Interface mutations in a minibinder against bacterial D-aminoacyl-tRNA deacylase

The target is bacterial D-aminoacyl-tRNA deacylase: MKVVIQRVSEASVTVNQEEISRISSGFLLLIGVSEEDTQEDADWLVKKVVQLRVFSDDSGKMNRSIQDIQGEILCVSQFTLFADYKKGNRPSFIKAAKPDIAIPLFEYFKAQISKYQIPVKSGVFGADMKVSLLNDGPVTILMDSKTKE

The starting design is an 87-residue minibinder: SDDDDDDDDEKVLETDTYNIKAKDGEYILVIYGEITAKQFRKAKKAIKKELDRLKAAGVDDPKKYEKAAKKLAKKLGVKVKLLKLPQ

Here is the predicted structure of the unmutated complex.
Amino acid sequence: MKVVIQRVSEASVTVNQEEISRISSGFLLLIGVSEEDTQEDADWLVKKVVQLRVFSDDSGKMNRSIQDIQGEILCVSQFTLFADYKKGNRPSFIKAAKPDIAIPLFEYFKAQISKYQIPVKSGVFGADMKVSLLNDGPVTILMDSKTKE
Amino acid sequence: SDDDDDDDDEKVLETDTYNIKAKDGEYILVIYGEITAKQFRKAKKAIKKELDRLKAAGVDDPKKYEKAAKKLAKKLGVKVKLLKLPQ
């Protein structure tokens, strides 16, 4: 399972010209689910995201977690994180999970974040989403549960 | 007739969840499908009502929740998945 983490001062999702979700300071998460993923992949990533210390303390060092700042998380499903682009210039996404695997694990991922008492909002799975964000930093971190690097 | 928004006629991927306290821990039931928003609202309402009835009856077996939800989901054109939450 892959997650792209962007530290934001604000983020929102618009579908059909209507804003359906919005957060202030926290994380935008772009979440890609593979065919091989299980609840264990989601649990590992959720723990890493929640514990990630990328918010400034009083001395200006990145020593605070999203819980320390009482931040919010906006979850967006992003199967294109599994793009295979090595052959030609049209990417394929064959390793991305189909909806029957991806949807339950995406909902599970959100449920696991909520257990940490962090407000969780999301886009609409599979919709044509307009994602707006202000990357505050910038800070962008890629995590992959399979490589754990 | 008093028609809903025409955008509700489009089939999209819909999802919602229901929390279950069972004897061996907590679960989520994920309700999902490629369906119109109107049909999904009806399906999730019917499924959640039946699950509320089981909860009120003191049912603590997660398999009974899953079985009841699957029966309705098949009839209503949606899918369900039961996932155990870690302790």
């Amino acid at each position: 399972m892959k997650v792209v983490i962007q530290r934001v001062s604000e983020a929102s999702v618009t579908v059909n010209q209507e804003e359906i979700s919005r957060i202030s300071s926290g994380f935008l998460l772009l979440i890609g689910v593979s065919e091989e993923d299980t609840q264990e992949d989601a649990d590992w990533l959720v723990k890493k995201v929640v514990q990630l210390r990328v918010f400034s303390d009083d001395s200006g060092k990145m020593n605070r977690s999203i819980q320390d700042i009482q931040g919010e998380i906006l979850c967006v499903s992003q199967f294109t994180l599994f793009a295979d682009y090595k052959k030609g210039n049209r990417p394929s996404f064959i390793k991305a999970a189909k909806p029957d695997i991806a949807i339950p694990l995406f909902e599970y991922f959100k449920a696991q974040i909520s257990k940490y008492q962090i407000p969780v909002k999301s886009g609409v799975f599979g919709a044509d989403m307009k994602v707006s964000l202000l990357n505050d930093g910038p800070v962008t971190i890629l995590m992959d549960s399979k490589t754990k690097e | 007739s008093d028609d809903d928004d025409d955008d509700d006629d489009e089939k999209v991927l819909e999802t919602d969840t229901y929390n279950i306290k069972a004897k061996d821990g907590e679960y989520i039931l994920v309700i999902y499908g490629e369906i119109t928003a109107k049909q999904f609202r009806k399906a999730k309402k019917a499924i959640k009502k039946e699950l509320d009835r089981l909860k009120a009856a003191g049912v603590d077996d997660p398999k009974k929740y899953e079985k009841a939800a699957k029966k309705l989901a098949k009839k209503l054109g949606v899918k369900v998945k039961l996932l155990k939450l870690p302790q």

All structures and binding effects described here are computed predictions, and none has been measured.

The first binder mutant, K81E+L83M, has reduced predicted binding. In the starting design, both positions lie on strand 3, where K81 touches target P104 and L83 rests against target Q39, P104 and Y108. The mutant cannot be placed reliably on the target. Reversing a charge near an acidic target helix may be unfavorable, but the two mutations are not separated.

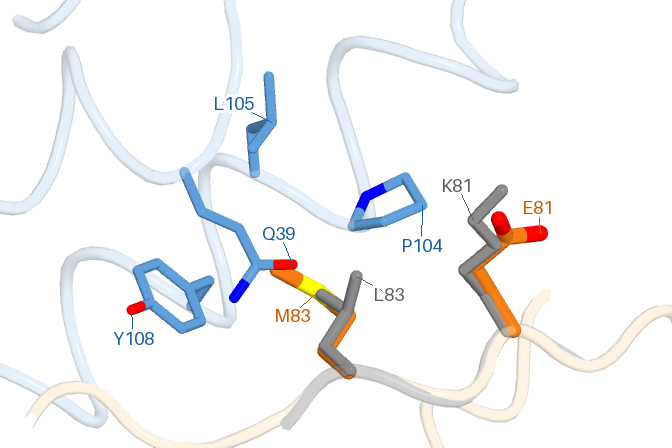
K81E+L83M is overlaid on the earlier pose, with old side chains in gray, new ones in orange and target Q39, P104, L105 and Y108 in blue. Only one of the repeated predictions is pictured each time, with dashes for its possible hydrogen bonds; a bond that most other predictions lack is treated as absent in the text.

With T15L, predicted affinity decreases. Binder T15, on strand 1, contacts target I103 and hydrogen-bonds to target E107. Leucine is larger and has no hydroxyl to offer the carboxylate, which may explain why no dependable binding mode emerges.

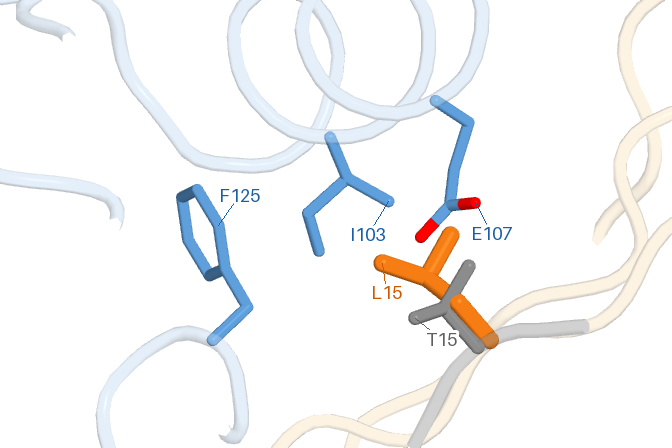
T15L is superimposed on the earlier pose beside target I103, E107 and F125.

Y32F+L85F gives a predicted loss. Binder Y32, on strand 2, hydrogen-bonds to target D100 and lies against I103 and P104, while binder loop residue L85 meets target Y108. Phenylalanine removes the hydroxyl at one site and adds bulk at the other. Either could matter, and the mutant's own contacts are uncertain.

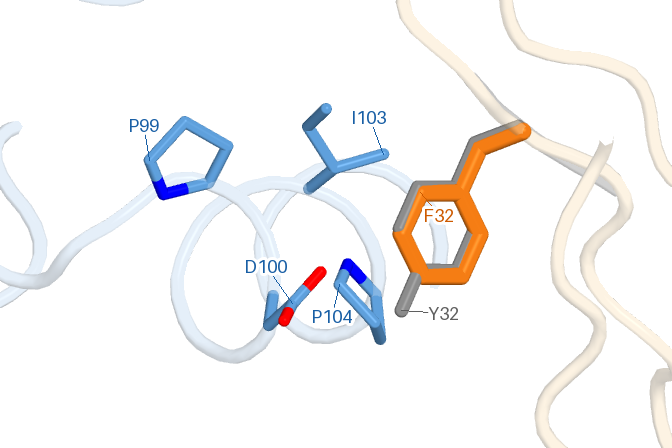
Y32F is overlaid on the earlier pose near target P99, D100, I103 and P104.

With L13Y+T15S, predicted binding is improved. On strand 1, binder L13 reaches only target F125, whereas Y13 also covers target P99 and I103. Binder S15 gives up threonine's contact with I103 but keeps the hydrogen bond to target E107. Wider coverage of a nonpolar patch by the ring is a plausible cause, although the serine may contribute. This mutant becomes the working design.

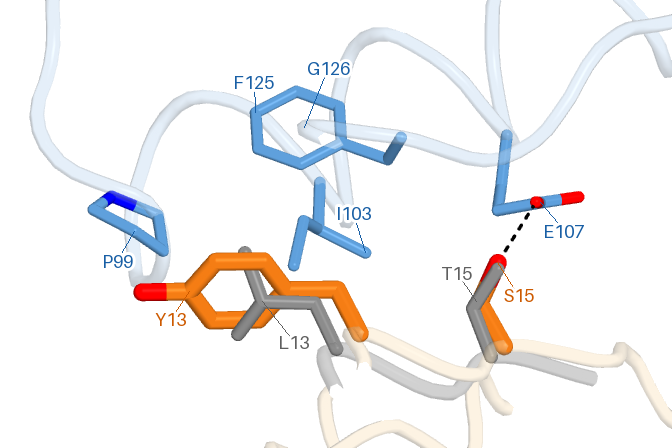
L13Y+T15S is shown with target P99, I103, E107, F125 and G126.

S15F+K79A causes a large predicted loss relative to the new working design. It removes both the binder hydroxyl that bonds to target E107 and the strand 3 lysine that forms a salt bridge with target D100. No reliable complex results, possibly because two acidic target residues lose polar partners at once.

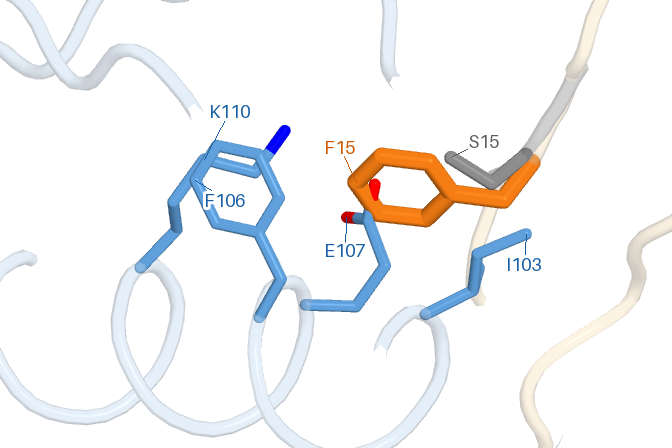
S15F is placed on the earlier pose among target I103, F106, E107 and K110.

For S15N, predicted affinity decreases sharply. The bond from binder S15 to target E107 gives way to an uncertain binding mode, even though asparagine can also donate hydrogen bonds. Polarity alone therefore seems insufficient, and the site probably suits the short reach of serine or threonine.

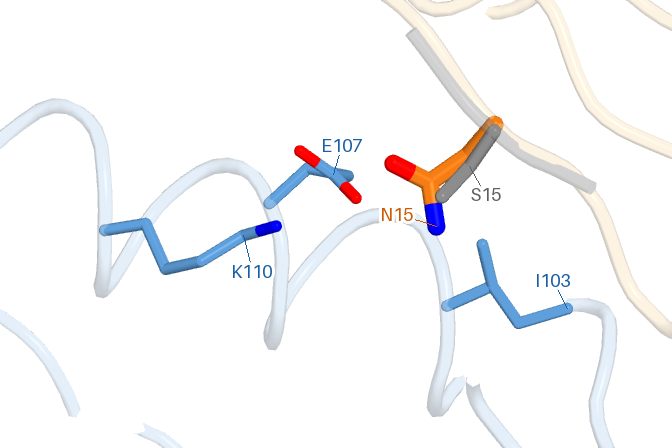
S15N is overlaid on the earlier pose with target I103, E107 and K110.

The modelled interface deteriorates greatly with V30L+K84H. Binder V30, on strand 2, sits against target P104 and E107, and binder K84, on strand 3, makes a backbone hydrogen bond to target Q39. The mutant has no well-defined position on the target. A longer side chain at 30 might crowd the target helix, but an effect of the histidine cannot be excluded.

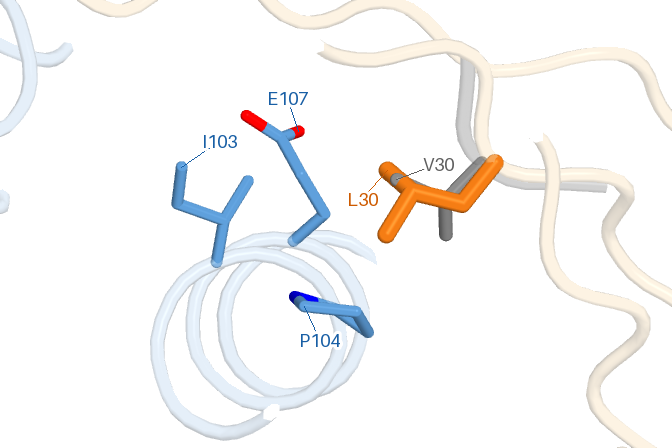
V30L is superimposed on the earlier pose next to target I103, P104 and E107.

D2A+K81L strongly reduces predicted binding. Binder D2 lies in a loop with no persistent target contact, while binder K81 touches target P104. Leucine could in principle pack against proline, yet the mutant cannot be placed with confidence. The earlier contacts do not explain a loss this large.

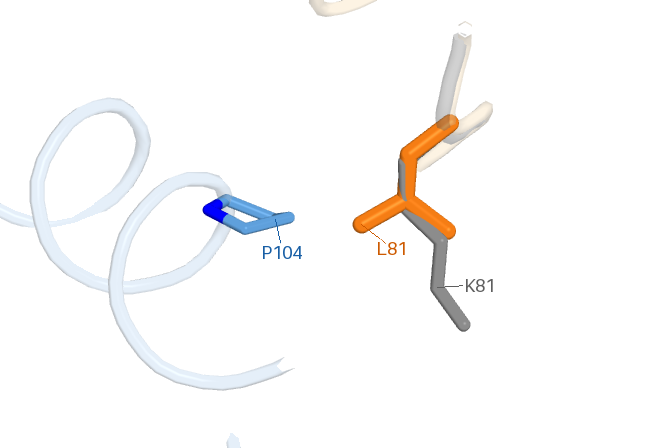
K81L is overlaid on the earlier pose beside target P104.

With L83V+L85Q, there is a large predicted loss. Both binder leucines touch target Y108, and L83 also reaches target Q39 and P104. Valine shortens one side chain and glutamine makes the other polar, so the pair probably weakens the nonpolar cover over the Y108 ring. The new contacts cannot be assigned.

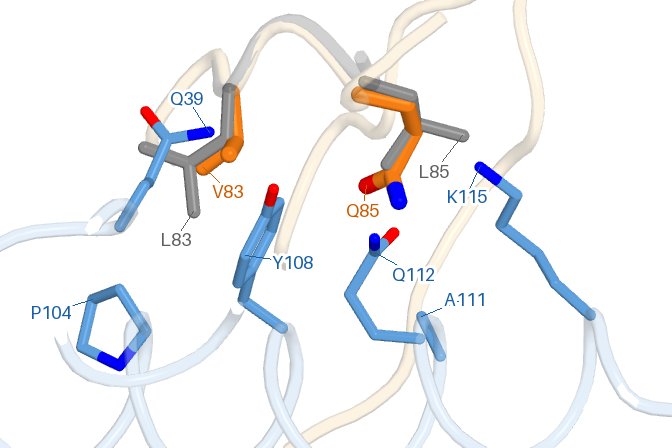
L83V+L85Q is placed on the earlier pose with target Q39, P104, Y108, A111, Q112 and K115.

With D2N+L83M, predicted affinity increases greatly. Binder N2, like the aspartate before it, makes no lasting target contact, and binder M83 meets the same target residues as leucine: Q39, P104 and Y108. The longer, flexible methionine may fit this surface better, although removing a negative charge at position 2 could also help. L83M was also part of the unfavorable K81E+L83M mutant, so its partner mutation or the background appears to matter. D2N and L83M both enter the working design.

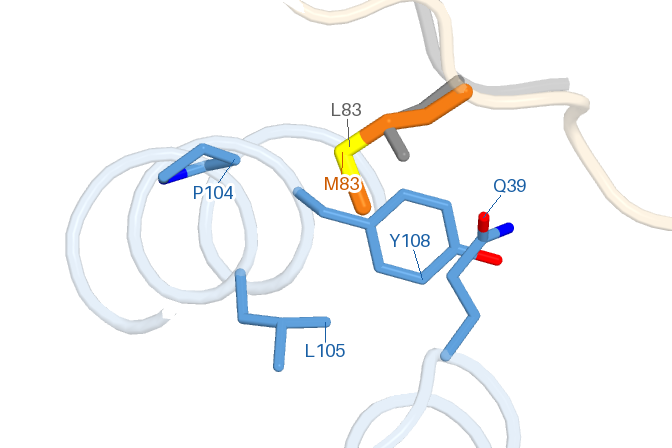
L83M is shown with target Q39, P104, L105 and Y108.

Predicted binding is greatly reduced by Y13Q+T17Q. On strand 1 of the working design, Y13 covers target P99, I103 and F125, and T17 lies against target E107. Two flexible polar side chains may replace this packing poorly, but no trustworthy complex is available to show which matters more.

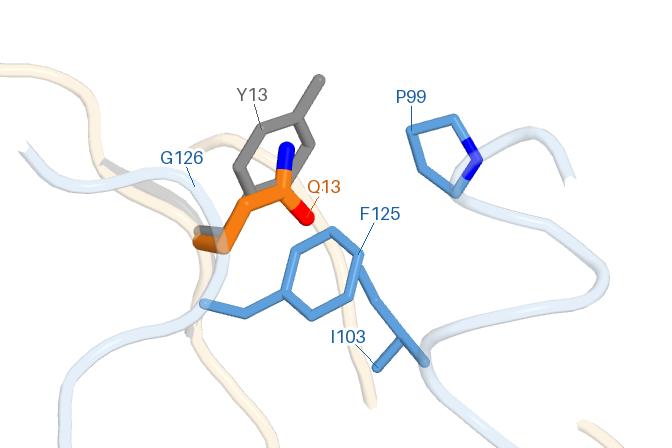
Y13Q is overlaid on the earlier pose near target P99, I103, F125 and G126.

I28E+L85V produces a large predicted loss. Binder I28, on strand 2, and binder L85 both contact target Y108, whereas the mutant's placement is unresolved. Glutamate brings a charge into a largely nonpolar contact near target E107, and valine has less reach than leucine. Both changes could be costly.

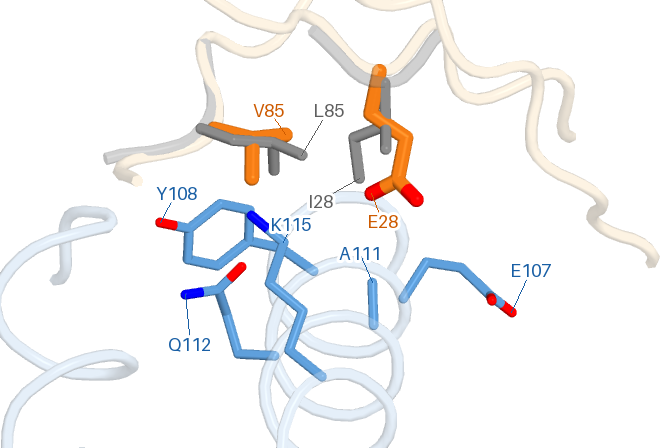
I28E+L85V is superimposed on the earlier pose with target E107, Y108, A111, Q112 and K115.

For Y13F+I28Y, the modelled interface deteriorates severely. Binder position 13 keeps the ring that faced target P99, I103 and F125 and loses only its hydroxyl, while position 28 gains a bulky ring where isoleucine met target Y108. Crowding at 28 is a reasonable guess, but the binding mode is uncertain and neither mutation is tested alone.

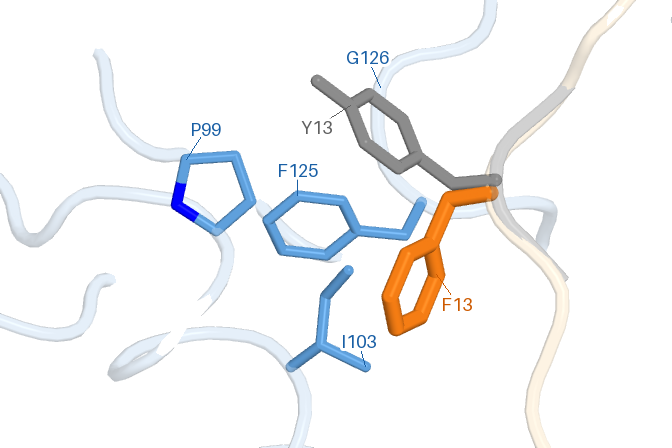
Y13F is placed on the earlier pose beside target P99, I103, F125 and G126.

Y13E decreases predicted affinity. Binder E13 still touches target P99, I103 and F125, just as tyrosine does. The difference probably lies in the chemistry of the contact, since a carboxylate is costly to shield from water against nonpolar side chains.

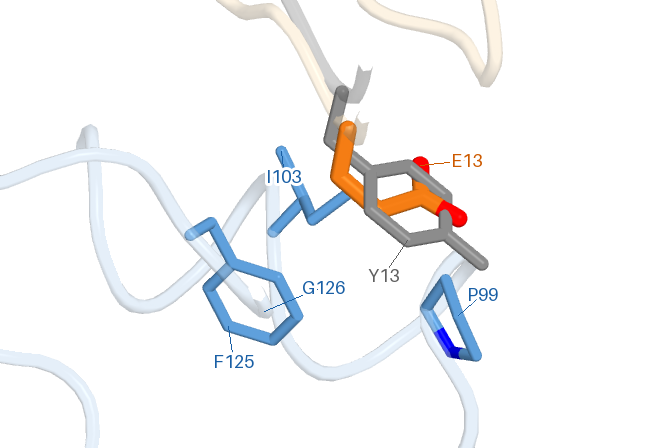
Y13E is shown with target P99, I103, F125 and G126.

Y32G+P86F leaves predicted binding about unchanged. Binder G32 loses the hydrogen bond to target D100 and the packing against D100, I103 and P104. In the binder's C-terminal loop, P86 touches only target Q112, whereas F86 contacts target D43 and makes backbone hydrogen bonds to Y108, Q112 and K115. Binder I28 also gains target A111, and binder L85 gains target Q112 and K115. These additions may offset the loss of Y32. Neither mutation is carried forward.

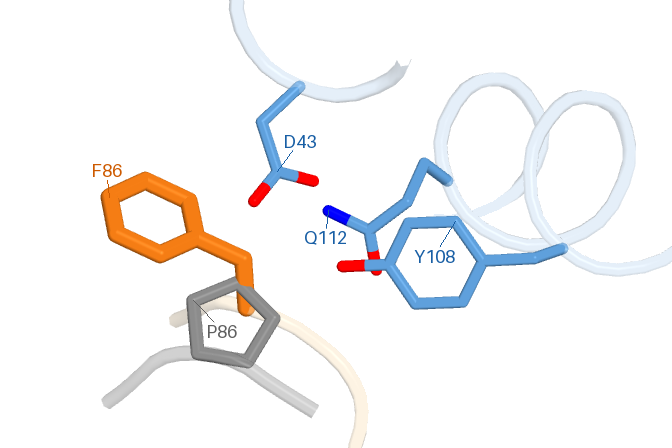
P86F is shown with target D43, Y108 and Q112.

With Y13S+K84Y, predicted affinity stays essentially the same. Binder S13 retains target F125 but loses P99 and I103, and binder Y84 preserves the backbone hydrogen bond to target Q39. Elsewhere, binder I28 gains target A111 and binder P86 loses target Q112. A ring at 13 thus appears dispensable in this combination, though compensation by Y84 is possible. The working design is kept as it is.

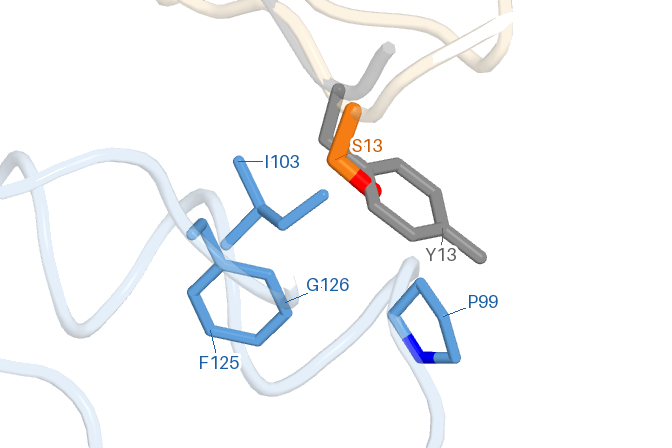
Y13S is shown beside target P99, I103, F125 and G126.

M83I brings a large predicted loss. Binder I83 contacts the same target residues as methionine, Q39, P104 and Y108, so the partners alone do not explain the result. Isoleucine branches next to the backbone and may conform less well to this surface. That reading also fits the loss with L83V+L85Q, as valine branches in the same place.

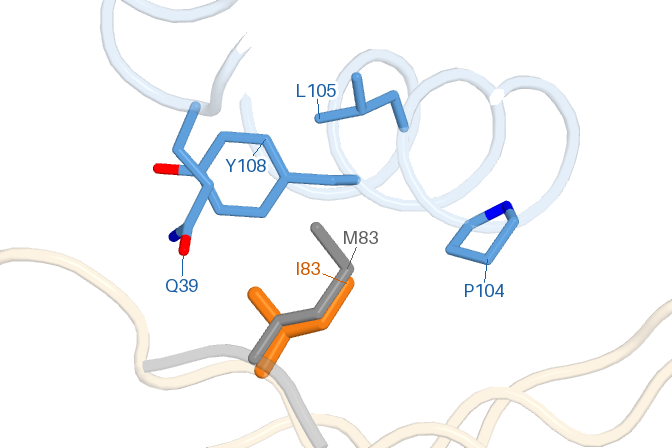
M83I is shown among target Q39, P104, L105 and Y108.

P86A brings a predicted gain. Where binder P86 only rests against target Q112, A86 forms backbone hydrogen bonds to target Q112 and K115. Binder L85 adds contacts with the same two residues, and binder I28 reaches target A111. Removing the proline ring frees a backbone NH and relaxes the chain's geometry, which probably lets the loop settle against the target helix. The similar contacts in Y32G+P86F support this view. P86A joins the working design.

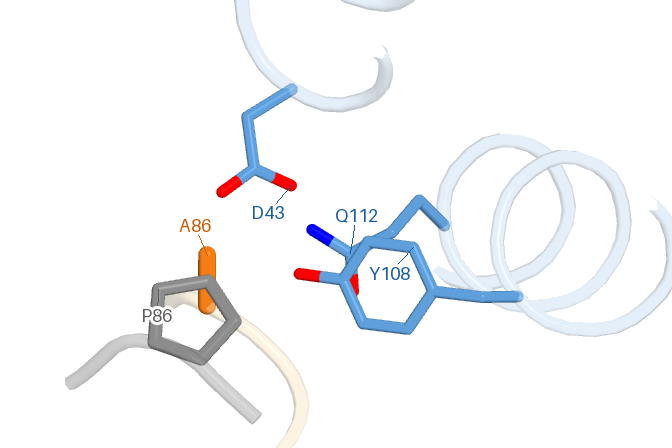
P86A is shown beside target D43, Y108 and Q112.

The best design overall carries D2N+L13Y+T15S+L83M+P86A. Its predicted binding is greatly improved over the starting design, and its interface is modelled with confidence.

Its sequence is: SNDDDDDDDEKVYESDTYNIKAKDGEYILVIYGEITAKQFRKAKKAIKKELDRLKAAGVDDPKKYEKAAKKLAKKLGVKVKLMKLAQ

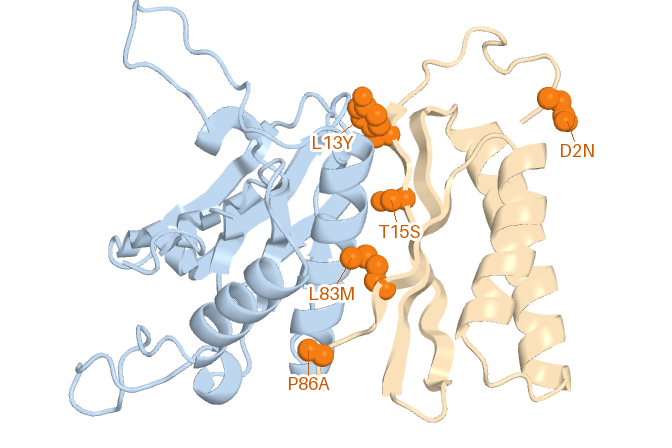
The final complex is shown with the target in pale blue, the binder in pale orange and the side chains that differ from the start as orange spheres.

Against this target, the predictions favor a binder that lays three strands and a loop along the helix running from target P99 to K115, covering its nonpolar side chains and giving polar partners to its acidic ones. At binder position 83, they favor flexible, unbranched methionine against target Q39, P104 and Y108, with aliphatic binder I28, V30 and L85 completing the packing. Position 15 is best served by a small hydroxyl side chain that bonds to target E107, beside binder T17. Tyrosine at 13 covers target P99, I103 and F125, although serine is tolerated together with K84Y.

The favored design also pairs binder Y32 and K79 with target D100, though Y32G is tolerated alongside P86F, and keeps binder K81 against target P104. Binder positions 84 and 86 contribute backbone hydrogen bonds, and alanine is preferred to proline at 86 for reaching target Q112 and K115. Single mutations argue against leucine or asparagine at binder position 15, glutamate at 13 and isoleucine at 83. With less certainty, because the evidence comes from paired mutations, the predictions also disfavor a charged or bulky residue at 28, a larger one at 30, and replacement of binder K79, K81 or L85.